# Antibody Fv variants against a tail assembly chaperone

Target, tail assembly chaperone: MTDDIIQPPVIERAKVFINGVEVNPDDYAPAPVIDTKITRLAFLERFTDTEAVQVDLASQGATVEAATMRRFMQKVNAATFIDLSRPDTIDGVNALAAYGFFTVERASEILTAPIQEIELP

Starting Fv, numbered sequentially along the heavy (H:) and light (L:) chains: VH: QVQLQQSGPRLVRPSQTLSLTCAISGDSISSDGIVWSWIRQSPSRGLEWLGRTGYRGKWINDYAVSVKSRITVNPDTSRNQFTLQLNSVTPEDTALYYCARTNILYFYAYFDYWGQGTLVTVSS VL: QSALTQPASVSGSPGQSITISCTGTSSDIGLYNSVSWYQQHPDKAPKVLLYDVSKRASGVSSRFSGSKSGNTASLTISGLQAEDQADYHCSSRSTSHPWVFGGGTKLTVL

The predicted pose of the binder on its target:
Amino acid sequence: MTDDIIQPPVIERAKVFINGVEVNPDDYAPAPVIDTKITRLAFLERFTDTEAVQVDLASQGATVEAATMRRFMQKVNAATFIDLSRPDTIDGVNALAAYGFFTVERASEILTAPIQEIELP
Amino acid sequence: QVQLQQSGPRLVRPSQTLSLTCAISGDSISSDGIVWSWIRQSPSRGLEWLGRTGYRGKWINDYAVSVKSRITVNPDTSRNQFTLQLNSVTPEDTALYYCARTNILYFYAYFDYWGQGTLVTVSS
Amino acid sequence: QSALTQPASVSGSPGQSITISCTGTSSDIGLYNSVSWYQQHPDKAPKVLLYDVSKRASGVSSRFSGSKSGNTASLTISGLQAEDQADYHCSSRSTSHPWVFGGGTKLTVL
Repeated sequence: MTDDIIQPPVIERAKVFINGVEVNPDDYAPAPVIDTKITRLAFLERFTDTEAVQVDLASQGATVEAATMRRFMQKVNAATFIDLSRPDTIDGVNALAAYGFFTVERASEILTAPIQEIELP
Repeated sequence: QVQLQQSGPRLVRPSQTLSLTCAISGDSISSDGIVWSWIRQSPSRGLEWLGRTGYRGKWINDYAVSVKSRITVNPDTSRNQFTLQLNSVTPEDTALYYCARTNILYFYAYFDYWGQGTLVTVSS
Repeated sequence: QSALTQPASVSGSPGQSITISCTGTSSDIGLYNSVSWYQQHPDKAPKVLLYDVSKRASGVSSRFSGSKSGNTASLTISGLQAEDQADYHCSSRSTSHPWVFGGGTKLTVL
């Protein structure tokens, strides 16, 4: 299991250079295979119950916007797995923060928390 | 018709706390799917989003990284208003401060109503 | 320093078309279709013109149009009029903030 793409801010560590540019050593390893796929259940469980309930409540109603939210949730439930590195997954989670379901920091936590063995497909 | 009315001091000394209030009429501070923000404007930097509060089963607050250590945005449901507190101000905090509303129930995330603005000067 | 980059000023003559750019990164404009544009006359609060890149707010003239390509959004004003002289601000969602703004562009109508 490779590390997630987001690392903690400012940690004093040995310095690493690639092509003459200083990089965060936690972000670099020789030619790793990064697997960012988790099960649908694991993805849904990254949200708290309160967060999930509030999203569900907001998706109710006869408006185009509510129906669009329901369509998004249906796509999640229909997927074989959820890839945390896909732009549409990232956009979907960050949109929930922008719409006030949780903070931007919380959205980053959902997307970048280290993947646990139980989450693997 | 939603109106946002701002109040607060226009002069604050360095190291003190800047405190502004935004009173809301025609809407409720706790309306589901509504986000209430503070934005400031300086001649040299343009508009800068500072922070927000909004209710989604609980109060959710977010703050801009540049001010996160010094800022608090507080809802006051009993007075239907929200406040900005910015601690330890310096002359760099001199700006025209706005409160603003975003309606996100329809996923149209823009600031549709703005307060009248409060010019705050930070100087000795 | 603004999160989004706009030219400091642009100018045009009445009847011409002008375009104001707003450049961000793959973490904001490149990622989201959430660009909004605001017009601000002197001593007034900003007023929304466009949202979701190209949709006009209620009551906004069809002379205002918007587009996006890659990390750059554009506001185009056709048939330039004297009352279009104002400051113009872009905004977007970002992975780091719910909203970020450009530095603003002063439009002068000559």

All structures and effects on binding were computed, and none was tested at the bench.

## CDR-H2 near target Gln54 and Phe102

The first design carried H:Gly57Ser, at a glycine that only grazed target Gln54. Predicted verdict: impaired binder, so the starting Fv remained the incumbent. The variant could not be placed reliably on the target. Glycine allows backbone angles that other residues resist, and this turn may have depended on that freedom.

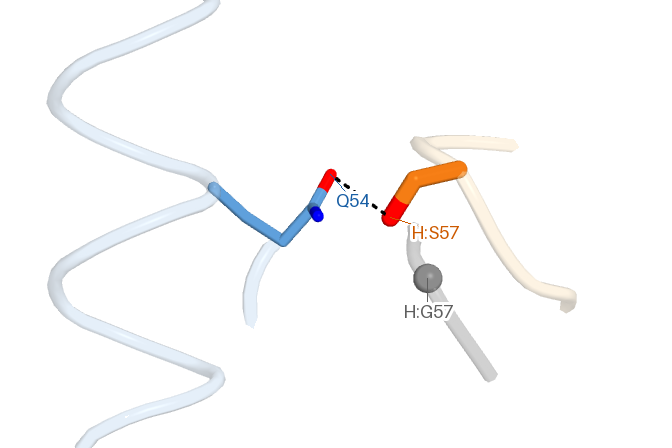
H:Gly57Ser beside target Gln54, with the old residue in gray, the new one in orange and the target in blue. In every panel, a dashed line is a polar contact in that particular model; the text follows the consensus of the predictions, so the two can differ.

H:Arg52Leu replaced an arginine that hydrogen-bonded to the backbone of target Ala97 and Phe102. Checked in silico, it looked like a downgrade and was dropped. No dependable complex emerged. A leucine side chain cannot donate hydrogen bonds to backbone carbonyls, so the substitution probably removed a polar anchor.

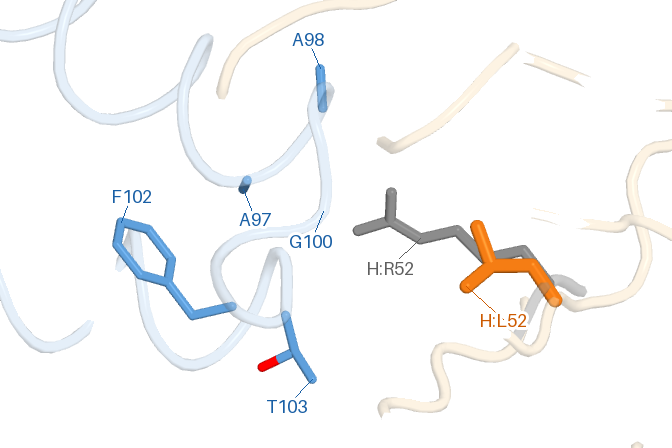
H:Arg52Leu laid onto the earlier design's pose, with target Ala97, Ala98, Gly100, Phe102 and Thr103.

H:Ile60Ala shortened an isoleucine that rested against target Phe102 and Thr103. The modeled interface was plausibly less stable, and the incumbent stood. The variant's position on the target was uncertain. In this starting background, the other contacts may have been too sparse to make up for the lost nonpolar surface.

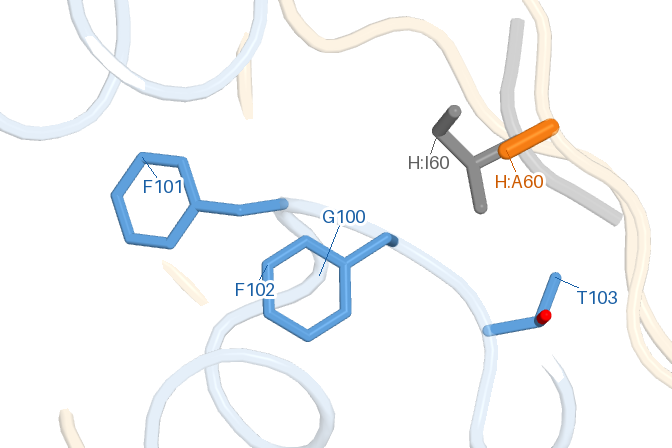
H:Ile60Ala with target Gly100, Phe101, Phe102 and Thr103.

H:Ile60Tyr put an aromatic ring in place of the same isoleucine, next to target Phe102 and Thr103. The prediction: a worse binder, not kept. Again there was no trustworthy arrangement to inspect. A long, flat ring with a polar tip may have fitted poorly where the compact aliphatic group had sat.

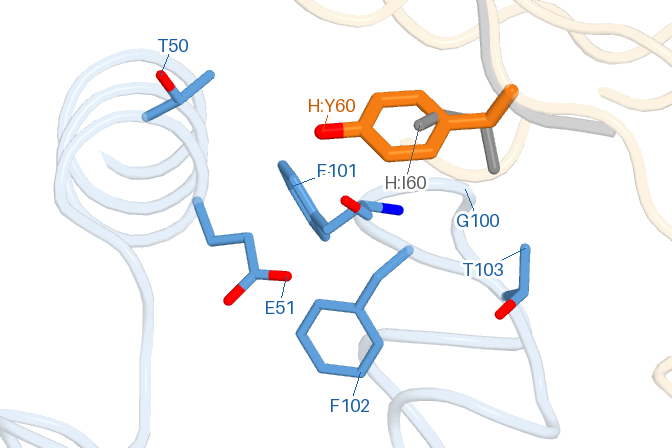
H:Ile60Tyr laid onto the earlier design's pose, with target Thr50, Glu51 and Gly100 through Thr103.

H:Gly57Thr returned to the glycine that brushed target Gln54. The computed verdict was an impaired binder, and the incumbent was unchanged. The variant found no convincing placement. Since serine and threonine both fell short, the likeliest reading was that the turn needed glycine's flexibility or its small size.

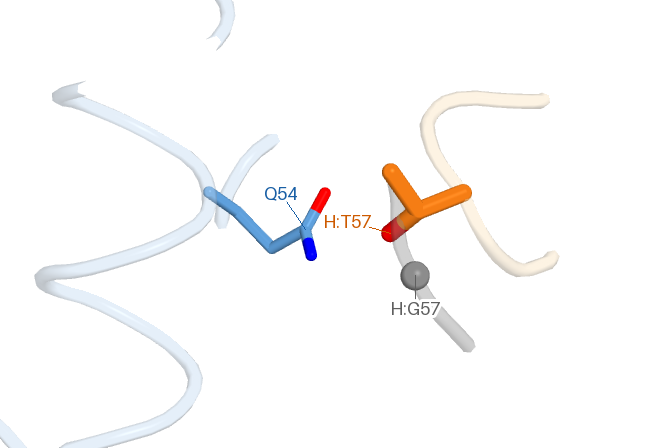
H:Gly57Thr beside target Gln54.

## CDR-H1, CDR-L3 and the target helices

H:Gly33Leu added a side chain at a CDR-H1 position that had no consistent contact with the target. In silico it looked like an upgrade, and it became the incumbent. The leucine settled against target Ala58, and H:Ile104 picked up target Phe101, while H:Ile60 and H:Asp62 lost their packing with target Thr103 and Val104, respectively. Alanine leaves room on a helix face for a larger nonpolar partner, and leucine probably filled that space.

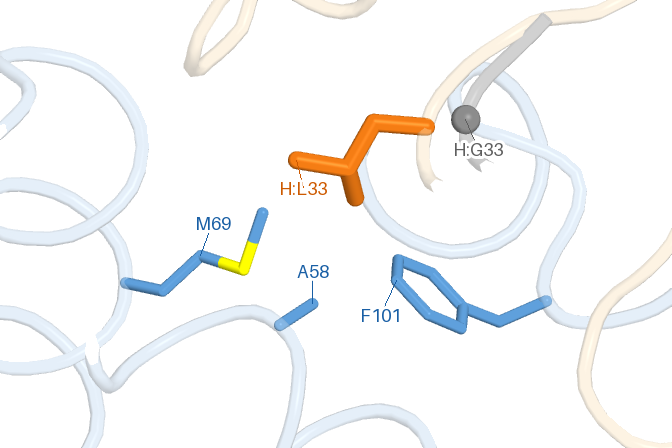
H:Gly33Leu with target Ala58, Met69 and Phe101.

L:Arg93Val removed a CDR-L3 arginine that, in the incumbent, formed a salt bridge with target Asp91 and lay against target Ala95 and Ala98. The interface was predicted to be far more stable, and the substitution was carried forward alongside H:Gly33Leu. Valine contacted target Ala98 and Tyr99, and the Fv shifted. H:Leu33 now also reached target Gln54 and Phe101. H:Arg56 moved its hydrogen bond from the backbone of target Tyr99 to that of Gly100, against which it no longer packed, and H:Arg52 lost its bond to target Phe102. A compact hydrophobic group apparently suited this alanine and tyrosine patch well enough to outweigh the salt bridge, perhaps by letting the whole Fv seat better.

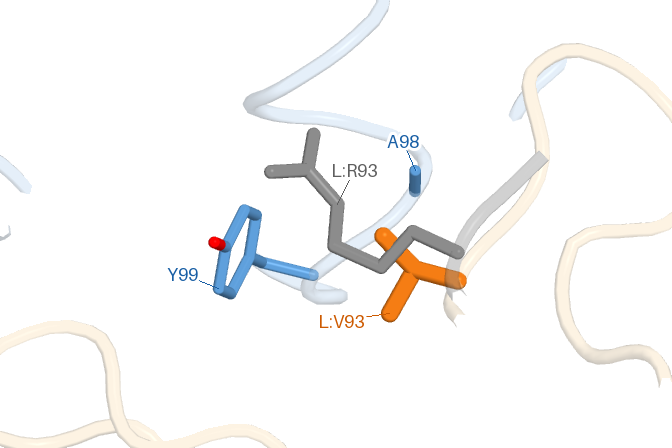
L:Arg93Val with target Ala98 and Tyr99, the old binder laid onto the new pose.

L:His97Val changed a CDR-L3 histidine with no lasting contact with the target. The modeled result was essentially no change in binding, so histidine stayed. Valine did not engage the target either, and L:Tyr32 lost its contact with target Ala98 at no evident cost. The position probably lay too far away to matter much.

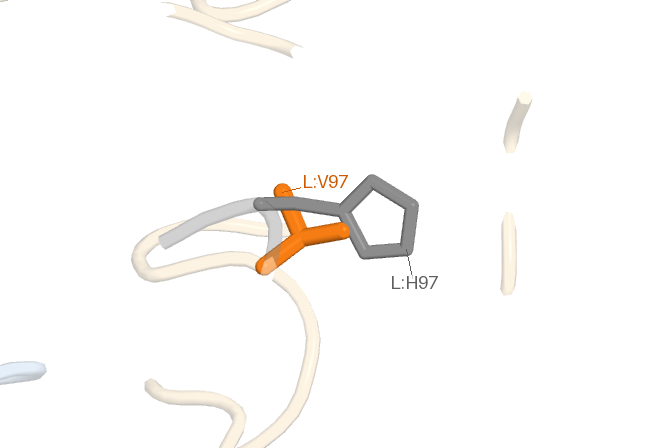
L:His97Val, with no target residue close enough to be drawn.

## CDR-H2 and CDR-L2

H:Arg56Tyr replaced an arginine that lay against target Gln54 and Phe101 and hydrogen-bonded to the backbone of target Gly100. Predicted verdict: a severely impaired binder, not retained. Tyrosine kept those contacts and added packing against target Gly100. Elsewhere, however, H:Ile104 lost target Tyr99 and Gly100, and L:Tyr32 lost target Ala98. The rigid ring may have disturbed the neighboring CDR-H3 packing in a way the flexible arginine did not.

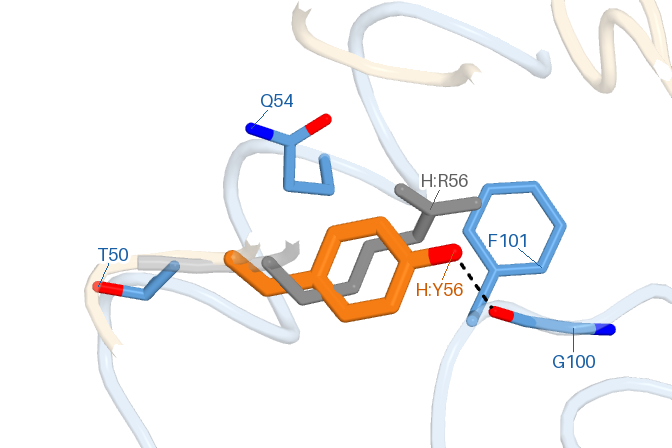
H:Arg56Tyr with target Thr50, Gln54, Gly100 and Phe101.

L:Lys55Tyr altered a CDR-L2 lysine in glancing contact with target Thr63. Checked in silico, it looked like a major downgrade and was set aside. Tyrosine made no consistent contact, and the Fv moved. H:Leu33 lost target Gln54, H:Ile60 lost target Thr103, and the H:Arg56 hydrogen bond returned from target Gly100 to Tyr99. New links from the H:Gly57 backbone to target Gln54 and from H:Lys68 to target Glu105 did not compensate. The contacts did not explain why so peripheral a change had this effect.

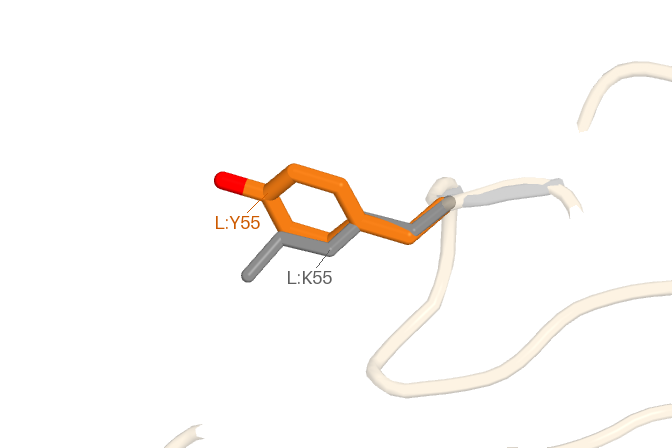
L:Lys55Tyr, with the old binder laid onto the new pose and no target residue near enough to be drawn.

H:Gly54Met introduced a long side chain at a CDR-H2 glycine that had not consistently touched the target. The modeled interface was plausibly more stable, and this design became the incumbent. Methionine lay against target Gly100. H:Asp32 gained a hydrogen bond to target Gln54, H:Asp62 regained packing with target Val104, and L:Tyr32 exchanged its contact with target Ala98 for a hydrogen bond to the backbone of target Asp91. A glycine leaves the target's backbone exposed, and the flexible methionine probably had the reach to cover it.

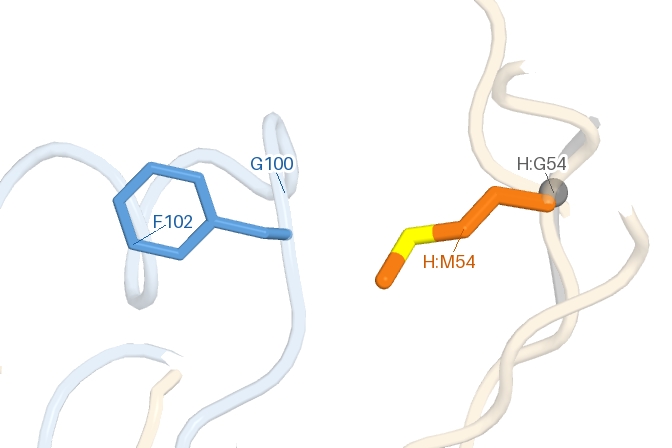
H:Gly54Met with target Gly100 and Phe102.

H:Ile60Gly removed the side chain that contacted target Phe102 and Thr103. Predicted binding was about unchanged, and the incumbent kept its isoleucine. Glycine only skimmed target Thr103. The H:Leu33 backbone and H:Arg56 gained hydrogen bonds to target Gln54, while L:Thr95 lost target Asn94. Alanine here had hurt the starting Fv, so the substitutions adopted since may have made this contact dispensable, although glycine itself was never tried in that earlier background.

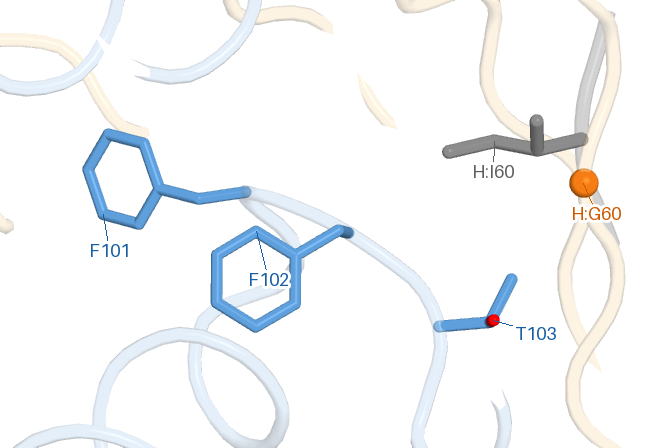
H:Ile60Gly with target Phe101, Phe102 and Thr103.

H:Met54Val put a short, branched residue in place of the methionine covering target Gly100. The computed verdict was a greatly impaired binder, so methionine stayed. Valine still touched target Gly100, but the Fv shifted. H:Arg56 gained contacts with target Tyr99 and Gly100, and the H:Gly57 backbone bonded to target Gln54. Meanwhile H:Asp32 lost target Gln54, and H:Leu33 lost target Gln54 and Phe101. Hydrophobicity alone seemed insufficient: valine's shorter reach, or its bulk near the backbone, may have pulled CDR-H1 out of position.

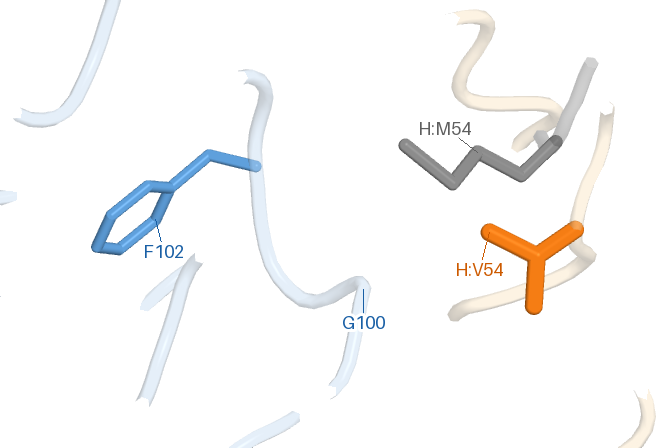
H:Met54Val with target Gly100 and Phe102.

## The CDR3 loops and the base of CDR-H2

H:Tyr106His changed a CDR-H3 tyrosine that lay against target Gln60 and Gly61, while its backbone hydrogen-bonded to target Thr63 and to the backbone of target Ala58. In silico it looked like a wash and was not adopted. Histidine kept both bonds and the contact with target Gly61, but lost target Gln60. The bond from H:Asp32 to target Gln54 also lapsed. The position probably contributed mainly through its backbone, which either ring could support.

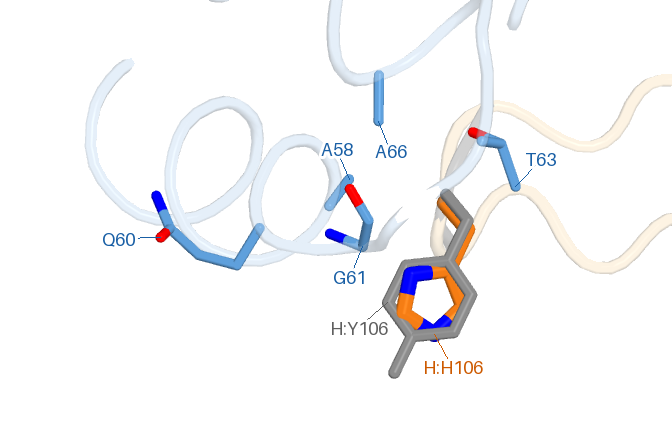
H:Tyr106His with target Ala58, Gln60, Gly61, Thr63 and Ala66.

L:Thr95Val swapped a hydroxyl for a methyl on a CDR-L3 residue touching target Asn94 and Ala95. The modeled interface was plausibly as stable as before, and threonine was retained. Valine touched only target Asn94. The two side chains have nearly the same shape, and threonine had shown no hydrogen bond to the target, so little was probably at stake.

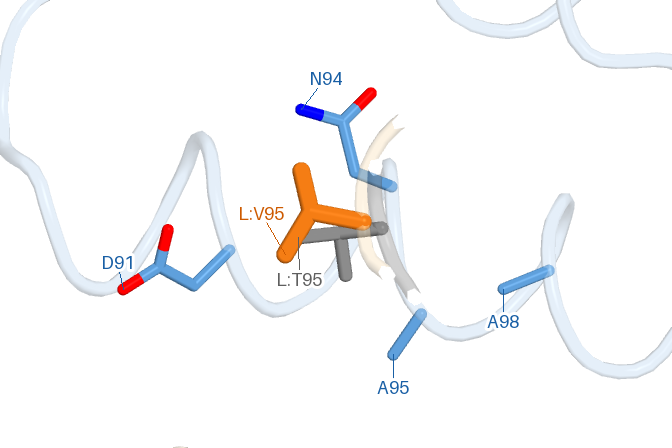
L:Thr95Val with target Asp91, Asn94, Ala95 and Ala98.

H:Arg52Val replaced the arginine that by now hydrogen-bonded to the backbone of target Ala97 and Ala98. The prediction: a far worse binder, leaving the incumbent in place. As with leucine earlier, no reliable complex was obtained. Carbonyls near the end of a helix often lack partners, and arginine likely supplied hydrogen bonds that neither aliphatic residue could.

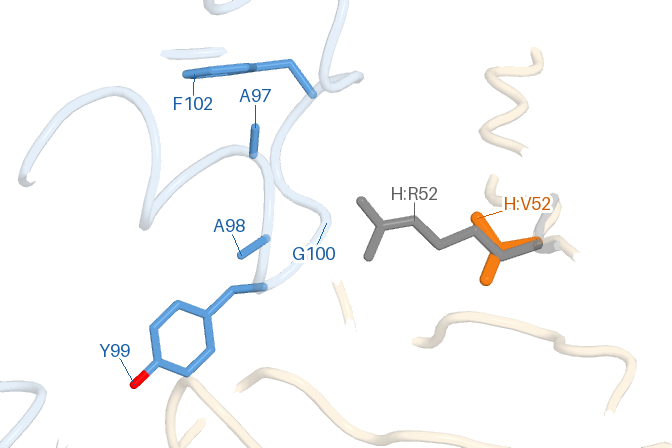
H:Arg52Val laid onto the earlier design's pose, with target Ala97 through Gly100 and Phe102.

## The whole interface

The best design of the series was H:Gly33Leu/H:Gly54Met/L:Arg93Val. It was predicted to bind far better than the starting Fv, and its interface was modeled with confidence.

Its sequence: VH: QVQLQQSGPRLVRPSQTLSLTCAISGDSISSDLIVWSWIRQSPSRGLEWLGRTMYRGKWINDYAVSVKSRITVNPDTSRNQFTLQLNSVTPEDTALYYCARTNILYFYAYFDYWGQGTLVTVSS VL: QSALTQPASVSGSPGQSITISCTGTSSDIGLYNSVSWYQQHPDKAPKVLLYDVSKRASGVSSRFSGSKSGNTASLTISGLQAEDQADYHCSSVSTSHPWVFGGGTKLTVL

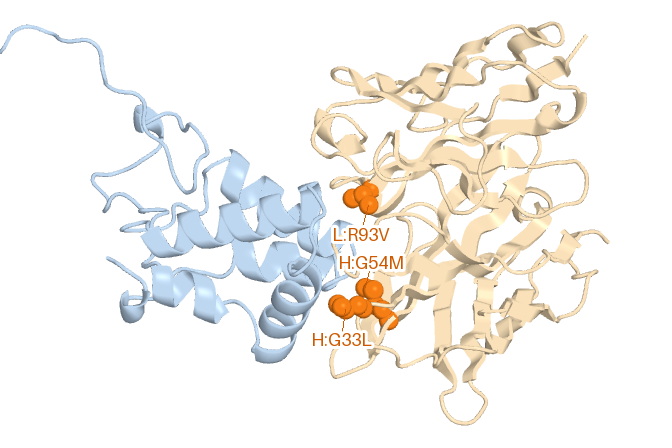
The whole final complex, with the target in pale blue, the binder in pale orange and the side chains that differ from the start as orange spheres.

The predictions favored nonpolar coverage of target Ala58 and Ala98 through Phe101, with each side chain sized to its site. That meant leucine at H:33 against target Ala58 and Phe101, compact valine at L:93 against target Ala98 and Tyr99, and long, flexible methionine at H:54 over target Gly100. They also favored arginines at H:52 and H:56, donating hydrogen bonds to the target backbone where helix gave way to loop.

CDR-H3 supplied much of the remaining modeled interface. H:Phe107 nestled among target residues including Ala58, Met69, Leu96, Tyr99 and Phe101, and H:Ile104 covered target Tyr99 through Phe101, though neither was varied. H:Tyr106, L:Thr95 and L:His97 each tolerated the one substitution tried, without gain.

The predictions argued against aliphatic replacements for H:Arg52, serine or threonine at H:57, valine at H:54, and tyrosine at H:56 or L:55. Isoleucine remained the safest choice at H:60, where alanine and tyrosine hurt the starting Fv, even though glycine was tolerated once the favored nonpolar contacts were in place.